# Mutating a minibinder against a peptidase MA-like protein

Our target is the peptidase MA-like domain-containing protein from a Desulfobacterales bacterium.

Target sequence: MAKTTQKHFETFKAECEKWVERYGLKDWRIHYFHKEALDGCMASYSAKILDRVASMFLNPDWKKTTITDYDLKQSAFHEVSHLFFSRIWMLAMDRFACERDIDEEIHVFIRTLENVLWHENKS

Starting minibinder: SKRDEIIRLIPKIFDLIIEVSRIVRESRDDPDEDEDKEKKLRRDLDKLRSKMDANFDAMWRVLEND

Here is the predicted structure of the unmutated complex.
């Protein structure tokens, strides 16, 4: 069992901030904690979607024997991706949302995701 | 190409979103007095969440491995 260090946390946070920028999530207020994630996950997030406030957690105790920058960055991407899709997922879970509301939000998310592709494809 | 791989992933992600909405709306149309139906809905939603996680992993492999 390996413990994540302060340097690991700084890598995780920096990578989260990179993806927050790329996904266009700068209007979110995001707090980063080097604290136990729920259910023993390597990282986790929580969000108050209507307030645009989120918390990102890096677990001090990982269940791996080796902690790499690749693993930290993959975890960061994973949590920020969940945040990006959190609003459309919340709307999809709403039993009373109508098809028009879902369709409108899908178009917004498609446009944003295309911008991620645009940045990826610029040389 | 990376662009082609990402373009193929986008519809998969939104198909999952649409499927979540479909099964939730079907649950609304069938009054939920049956514990077995609630357990099935929860299992189906967990599967869709796992598929979403797999799509995020596929995106990561394209965006950071090349």
């Amino acid at each position: 069992m390996a413990k994540t260090t302060q340097k690991h946390f700084e890598t995780f946070k920096a990578e989260c901030e990179k993806w927050v920028e790329r996904y266009g999530l700068k209007d979110w207020r995001i707090h980063y904690f080097h604290k136990e994630a729920l259910d023993g996950c390597m990282a986790s997030y929580s969000a108050k979607i209507l307030d645009r406030v989120a918390s990102m957690f890096l677990n001090p105790d990982w269940k791996k024997t080796t902690i790499t920058d690749y693993d930290l960055k993959q975890s960061a991407f994973h949590e920020v991706s969940h945040l990006f899709f959190s609003r459309i997922w919340m709307l999809a879970m709403d039993r009373f949302a109508c098809e028009r509301d879902i369709d409108e939000e899908i178009h917004v998310f498609i446009r944003t995701l295309e911008n991620v592709l645009w940045h990826e494809n610029k040389s | 190409s990376k662009r082609d791989e990402i373009i193929r992933l986008i519809p998969k992600i939104f198909d999952l979103i649409i499927e979540v909405s479909r099964i939730v709306r079907e649950s609304r149309d069938d009054p939920d007095e049956d514990e077995d139906k609630e357990k099935k809905l929860r299992r189906d939603l967990d599967k869709l969440r796992s598929k979403m996680d797999a799509n995020f992993d596929a995106m990561w492999r394209v965006l950071e491995n090349d």

Every structure here comes from a model, and every effect on binding is a prediction drawn from those structures, not a measurement.

## Round 1: F56->K

The starting design is our first reference, and we begin with F56->K. In the binder's second helix, F56 rests against the target's H78, S81, H82 and F85.

The modelled interface deteriorates sharply, and the binder can no longer be placed reliably. Lysine probably fails to replace the ring's packing and brings a charge that is costly to bury.

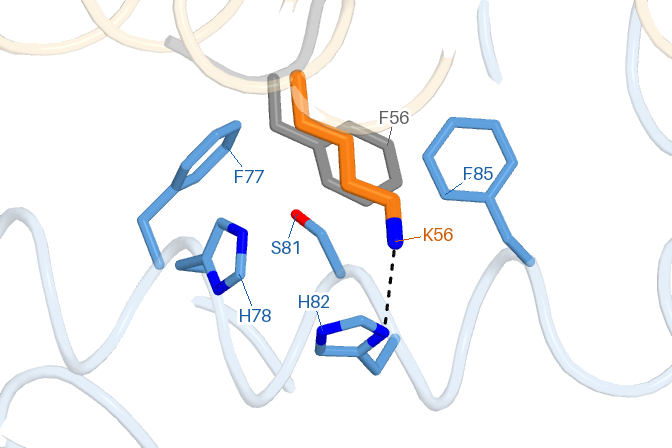
F56->K beside target F77, H78, S81, H82 and F85, with the old side chain gray, the new one orange and target residues blue. Here and below, any dashes link polar atoms that lie close in one sampled model; a bond that most other predictions lack is treated as absent in the text.

## Round 2: R61->E

Next, R61->E reverses a charge on the second helix, where the arginine has no lasting contact with the target.

The modelled interface holds about level, and we keep the reference. Glutamate only grazes target Y70, so charge here seems to matter little.

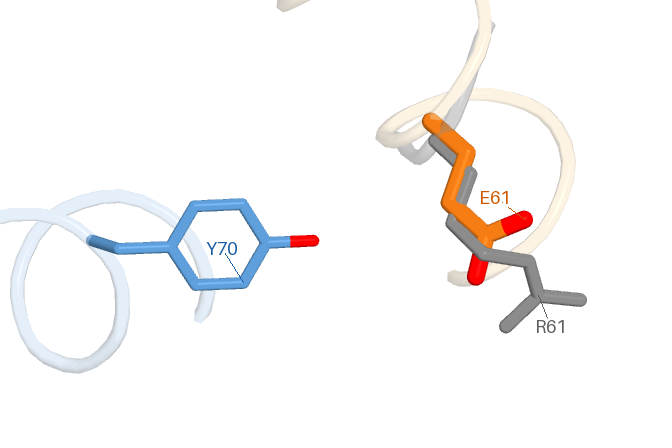
R61->E near target Y70.

## Round 3: M59->V

Binder M59 lies against target F77. With M59->V, a long, flexible side chain becomes short and branched.

The modelled interface deteriorates, so methionine stays. Valine touches target F77 and L117, while binder F14 and I17 pick up target L113 and F85, respectively. These contacts don't explain the decline, though valine's weaker preference for helices may contribute.

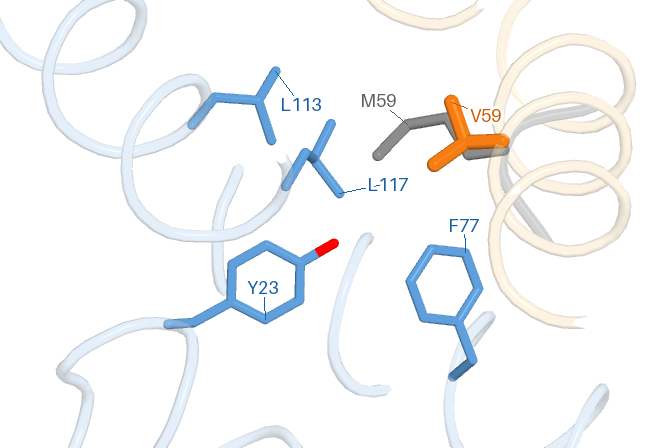
M59->V among target Y23, F77, L113 and L117.

## Round 4: R3->D

Now we move to the start of the first helix for R3->D. The arginine makes no consistent target contact.

Here the modelled interface improves, and this variant becomes the reference. D3 hydrogen-bonds to target W118. Along the helix, I10 gains target E114, I13 gains target L113, and F14 trades target F85 and F109 for H107. The new bond may help seat the helix, and aspartate also generally suits a helix's amino end.

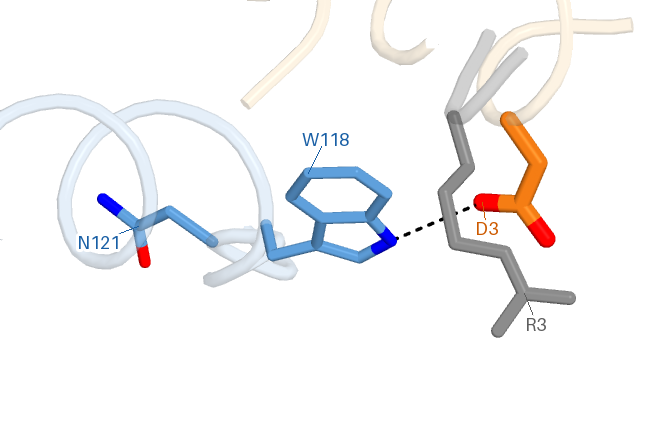
R3->D beside target W118 and N121.

## Round 5: M52->R

In this reference, M52 on the second helix touches target F85 and W89. The mutation M52->R gives it a positive charge.

The modelled interface improves, so we carry R52 forward alongside D3. Arginine keeps only the contact with W89. Binder R49 loses its packing on that ring, and binder D53 loses its hydrogen bonds to target H78 and H82. Losses alone don't explain a gain, but a cation–π attraction between arginine and tryptophan is one possibility.

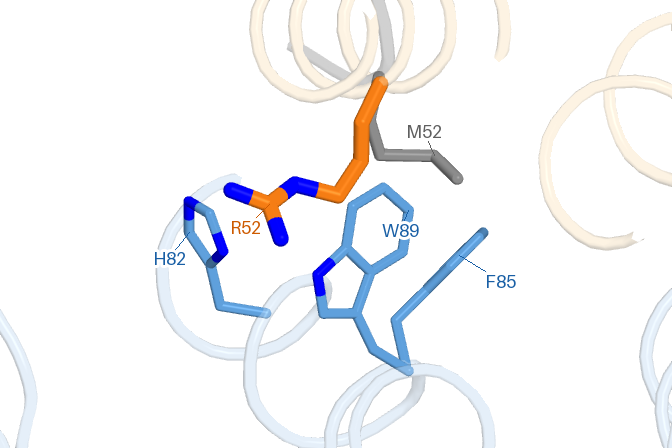
M52->R with target H82, F85 and W89.

## Round 6: D15->G

What about D15->G? This removes a first-helix side chain that has no regular partner on the target.

The modelled interface deteriorates severely, leaving no dependable binding arrangement. Glycine is flexible and tends to destabilize helices, so the likely damage is to the binder's own structure. We keep D15.

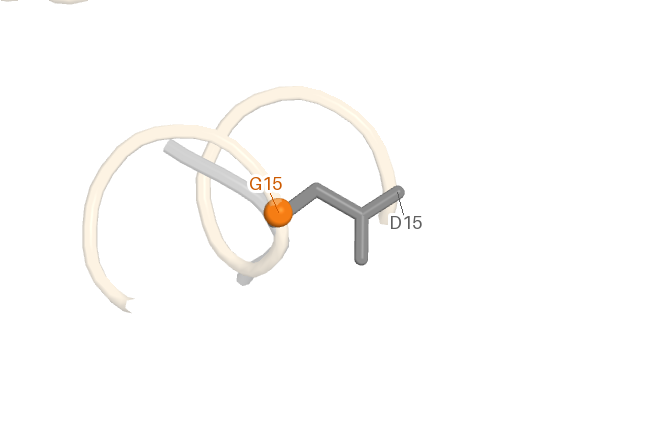
D15->G, laid onto the earlier design's pose, with no target residue near enough to draw.

## Round 7: L63->F

Near the end of the second helix, L63 meets target W19, F77 and L117. We make it aromatic with L63->F.

There is little change in the modelled interface, and the reference stands. Phenylalanine retains those partners and adds target V116. Apparently either hydrophobic side chain covers this patch adequately.

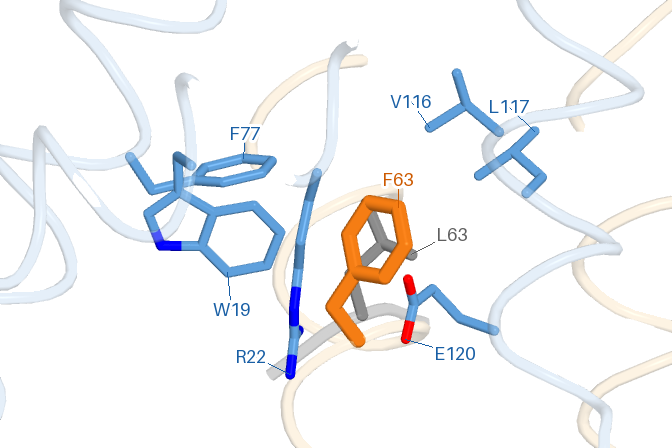
L63->F among target W19, F77, V116 and L117.

## Round 8: F56->N

We return to binder F56, still against target H78, S81, H82 and F85. This time the mutation is F56->N, to a small, neutral, polar residue.

The modelled interface deteriorates greatly, and we leave the mutation behind. Asparagine merely skims those residues and target F77, and the salt bridge from binder E38 to target R95 disappears. Since a neutral replacement also suffers, lost packing looks like a cause shared with lysine.

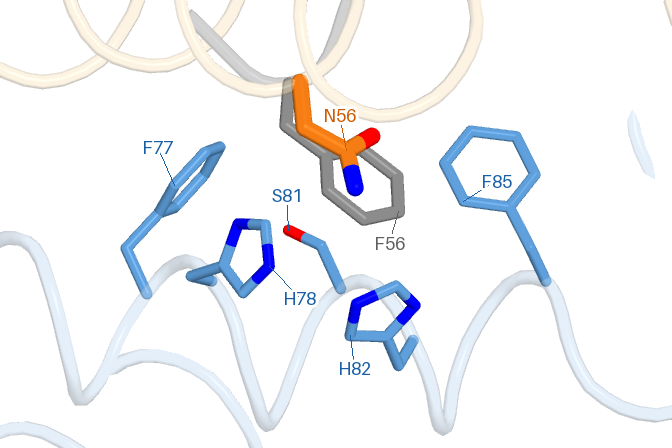
F56->N facing target F77, H78, S81, H82 and F85.

## Round 9: W60->F

Binder W60 nestles among target W19, Y70, K73, Q74 and F77, and hydrogen-bonds to Y70. W60->F swaps one aromatic residue for another.

The modelled interface deteriorates by a wide margin, so tryptophan stays. Phenylalanine loses W19 and the hydrogen bond. Binder E64 also loses its bond to Y70, although binder M59 gains target L117. The site seems to need the indole's reach and its NH donor.

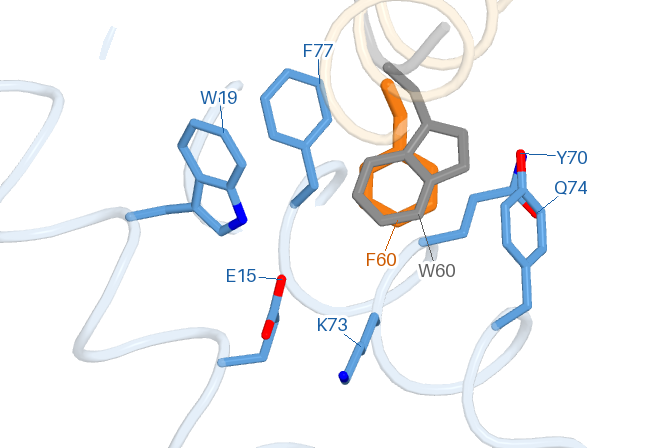
W60->F among target W19, Y70, K73, Q74 and F77.

## Round 10: F14->L

On the first helix, F14 covers target I106, H107 and I110. F14->L keeps the position hydrophobic without a ring.

Against the reference, the modelled interface deteriorates steeply. Leucine holds only I110. Binder D3 and I6 lose their interactions with target W118, and binder I10 loses target E114, while binder I17 gains target W89. The ring may set how the whole helix sits, and we retain it.

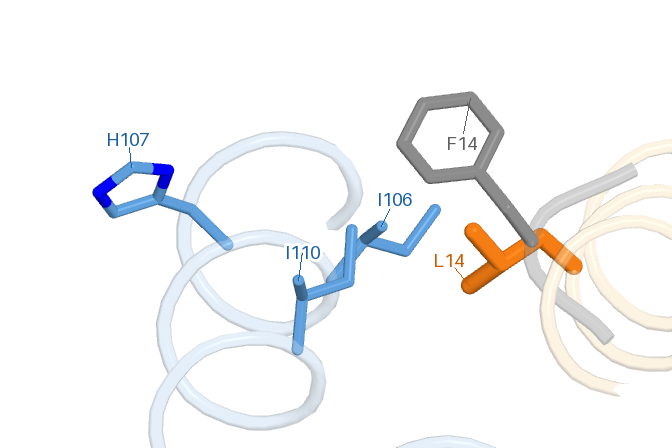
F14->L beside target I106, H107 and I110.

## Round 11: I10->V

One turn earlier, binder I10 contacts target L113, E114 and L117. I10->V shortens it by a single carbon.

The modelled interface deteriorates drastically, and the prediction finds no convincing placement for the binder. With no contacts to inspect, we can only suspect that isoleucine's full length is needed for a snug fit. I10 remains.

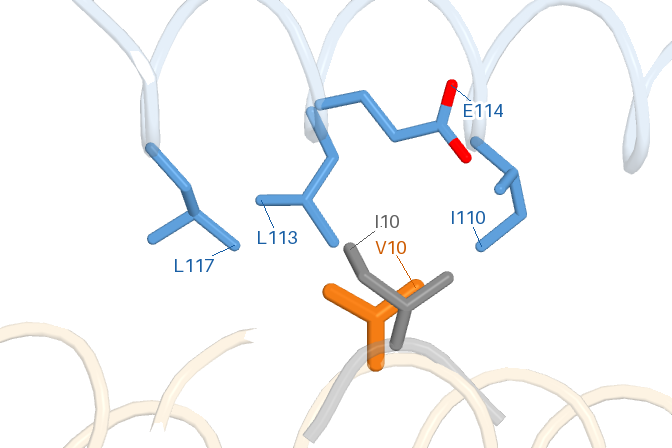
I10->V, laid onto the earlier design's pose, with target I110, L113, E114 and L117.

## Round 12: E64->K

Binder E64 leans on target Y70 and hydrogen-bonds to it. E64->K flips its charge.

The modelled interface is essentially unchanged, so we stay with the reference. Lysine loses the bond and just brushes Y70, suggesting that this interaction at the helix's end contributes little.

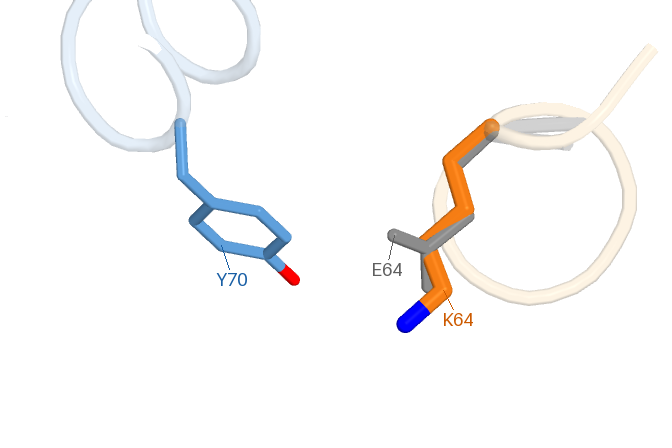
E64->K next to target Y70.

## Round 13: V20->F

Now consider V20->F, which enlarges a first-helix residue sitting against target W89, A92 and M93.

The modelled interface deteriorates heavily, and valine keeps its place. Phenylalanine has the same neighbours, and binder D57 gains a hydrogen bond to target H78. However, binder D3, L16 and R28 lose their respective interactions with target W118, W89 and F96. The extra bulk probably shifts the helix.

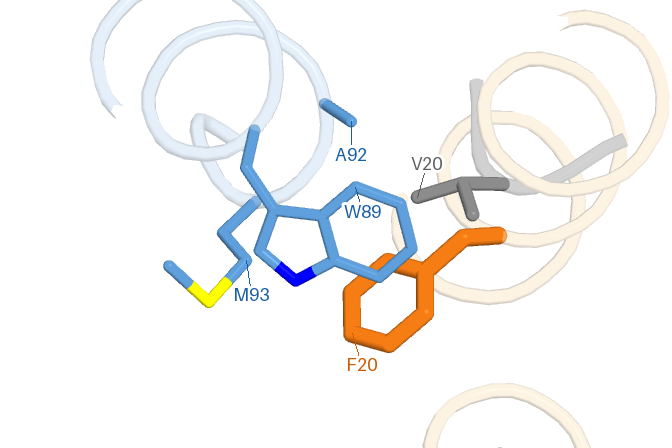
V20->F against target W89, A92 and M93.

## Round 14: R49->N

On the second helix, R49 now has only glancing contact with target W89 and M93. R49->N makes it shorter and neutral.

We see no real change in the modelled interface, and the reference stays. Asparagine faintly touches W89, so the position appears peripheral. Binder D3 also loses its bond to target W118, a hint that this bond may not fully explain aspartate's benefit.

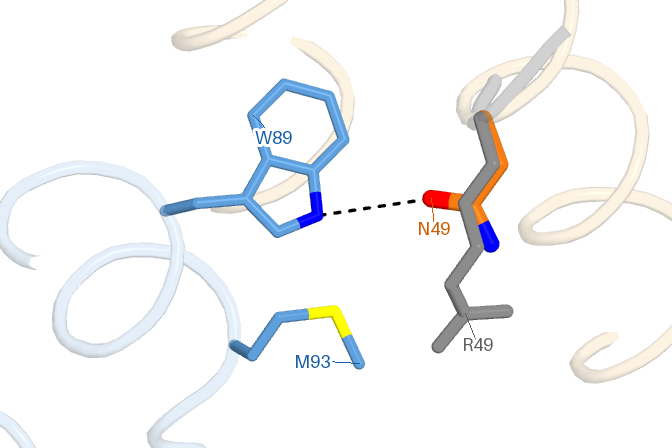
R49->N near target W89 and M93.

## Round 15: V24->R

Binder V24 adjoins target M93 and R95. V24->R puts a long, charged side chain there.

The modelled interface comes out about even, and we keep valine. Arginine preserves both contacts and hydrogen-bonds to the M93 backbone. Meanwhile, binder S27 and E38 lose their polar links to R95, and binder D3 touches target W118 without its hydrogen bond. Gains and losses plausibly cancel.

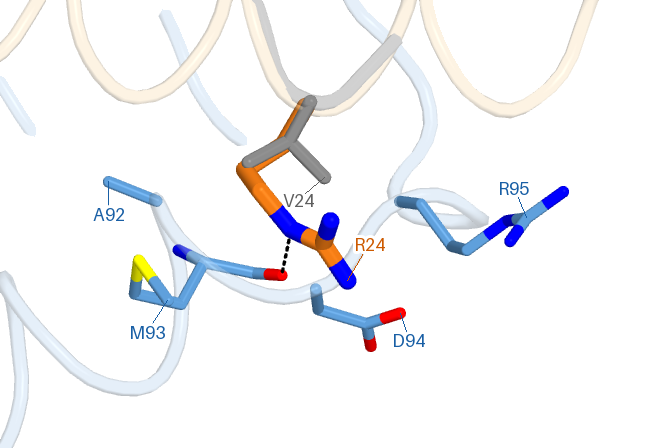
V24->R alongside target A92, M93, D94 and R95.

## Round 16: F56->E

With F56->E, we place a negative charge where the binder's ring meets target H78, S81, H82 and F85.

The modelled interface deteriorates, though less than with lysine or asparagine, and F56 stays. Glutamate contacts S81, H82 and F85 and hydrogen-bonds to the side chain and backbone of H82. Binder R52 gains target F85 and binder D57 bonds to target H78, but binder W60 loses target W19. The polar bonds may partly repay the ring's lost packing.

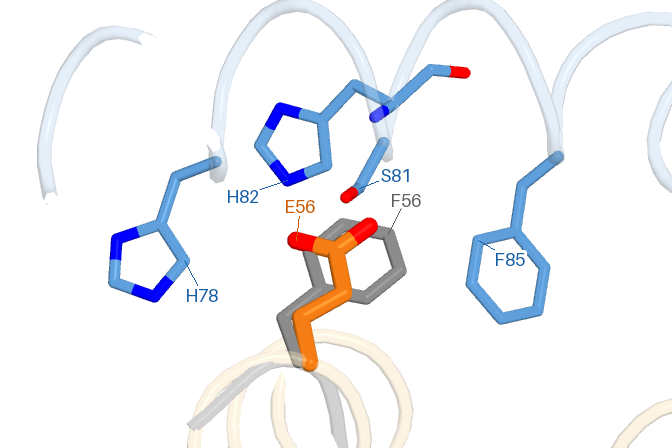
F56->E with target H78, S81, H82 and F85.

## Round 17: I6->W

Early in the first helix, I6 lies on target L117 and W118. I6->W introduces a much larger hydrophobic surface.

The modelled interface deteriorates strongly, so we keep isoleucine. Tryptophan retains both partners and adds target E114, but binder D3 and I7 lose their interactions with W118. Target F109 switches from binder I17 to I13. The indole likely crowds its neighbours out of position.

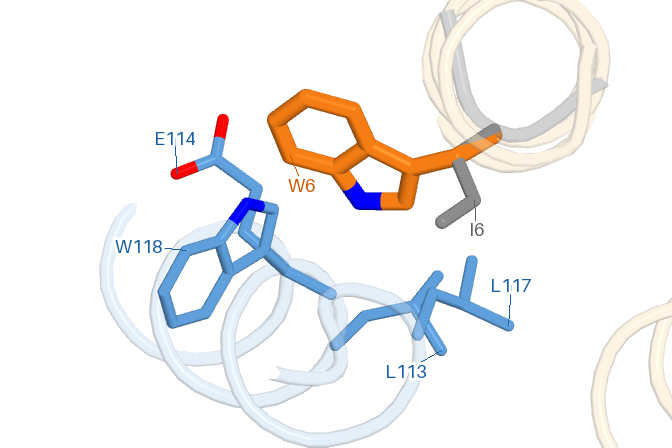
I6->W among target L113, E114, L117 and W118.

## Round 18: I18->F

Binder I18 touches target I106, and I18->F extends it into a ring.

This leaves the modelled interface much as it was, and the reference holds. Phenylalanine adds target I102, and binder M59 gains target L117. Binder I17 trades target F109 for W89, while binder S27 and E38 lose their links to target R95. There seems to be room for a ring, but no net reward.

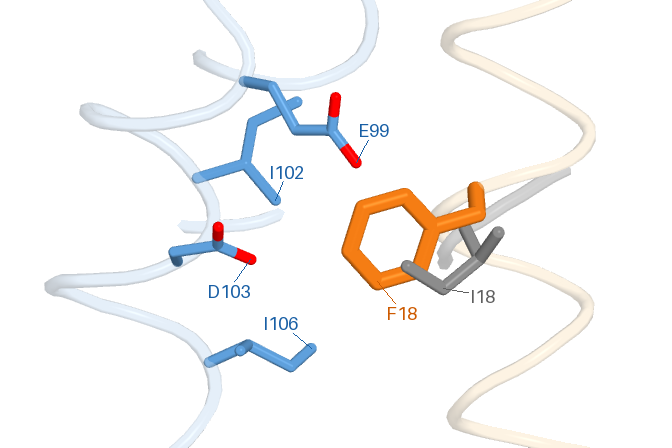
I18->F near target E99, I102, D103 and I106.

## Round 19: N65->Q

In the binder's tail, N65 has no persistent target contact. N65->Q lengthens it by one carbon.

The modelled interface stays comparable, and we retain asparagine. Binder M59 gains target L117, but glutamine finds no stable partner, presumably because it remains in solvent.

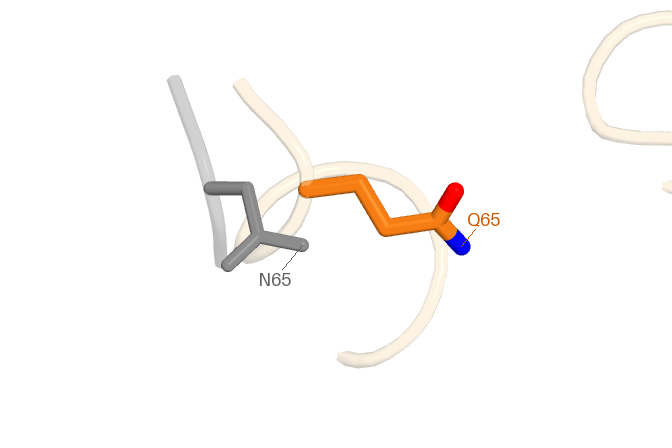
N65->Q, with no target residue near enough to draw.

## The final design and what the predictions favor

The best design combines R3->D and M52->R. Its modelled interface improves greatly over the start and is predicted with confidence.

Final sequence: SKDDEIIRLIPKIFDLIIEVSRIVRESRDDPDEDEDKEKKLRRDLDKLRSKRDANFDAMWRVLEND

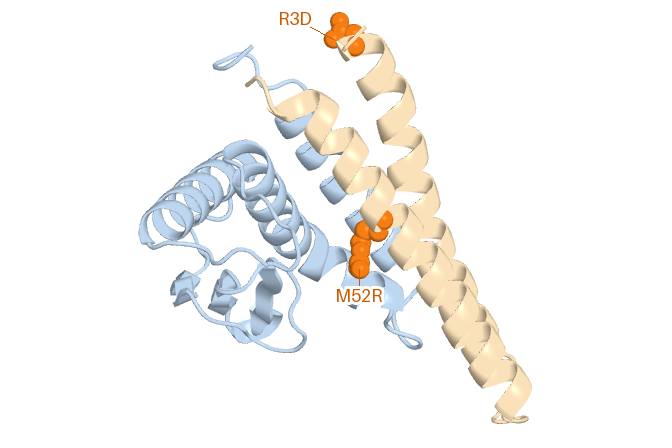
The whole final complex, with the target pale blue, the binder pale orange, and the side chains from R3->D and M52->R as orange spheres.

So what does this target want? The predictions favor two helices with closely fitted hydrophobic faces. On the first, they favor isoleucine at 6 and 10 against the target's L113 to W118 stretch, phenylalanine at 14 over target I106, H107 and I110, and a compact valine at 20 against target W89, A92 and M93. Aspartate is preferred to arginine at 3, near target W118.

On the second helix, they favor arginine at 52 beside target W89, phenylalanine at 56 against target H78, H82 and F85, methionine at 59 on target F77, and tryptophan at 60 spanning target W19 and Y70. Binder positions 18, 24, 49, 61, 63, 64 and 65 each tolerate the one replacement tried, without a clear gain.

For predicted binding, avoid trimming binder positions 10, 14, 59 or 60, putting bulky rings at 6 or 20, making 56 polar or charged, or placing glycine at 15, in the middle of the first helix.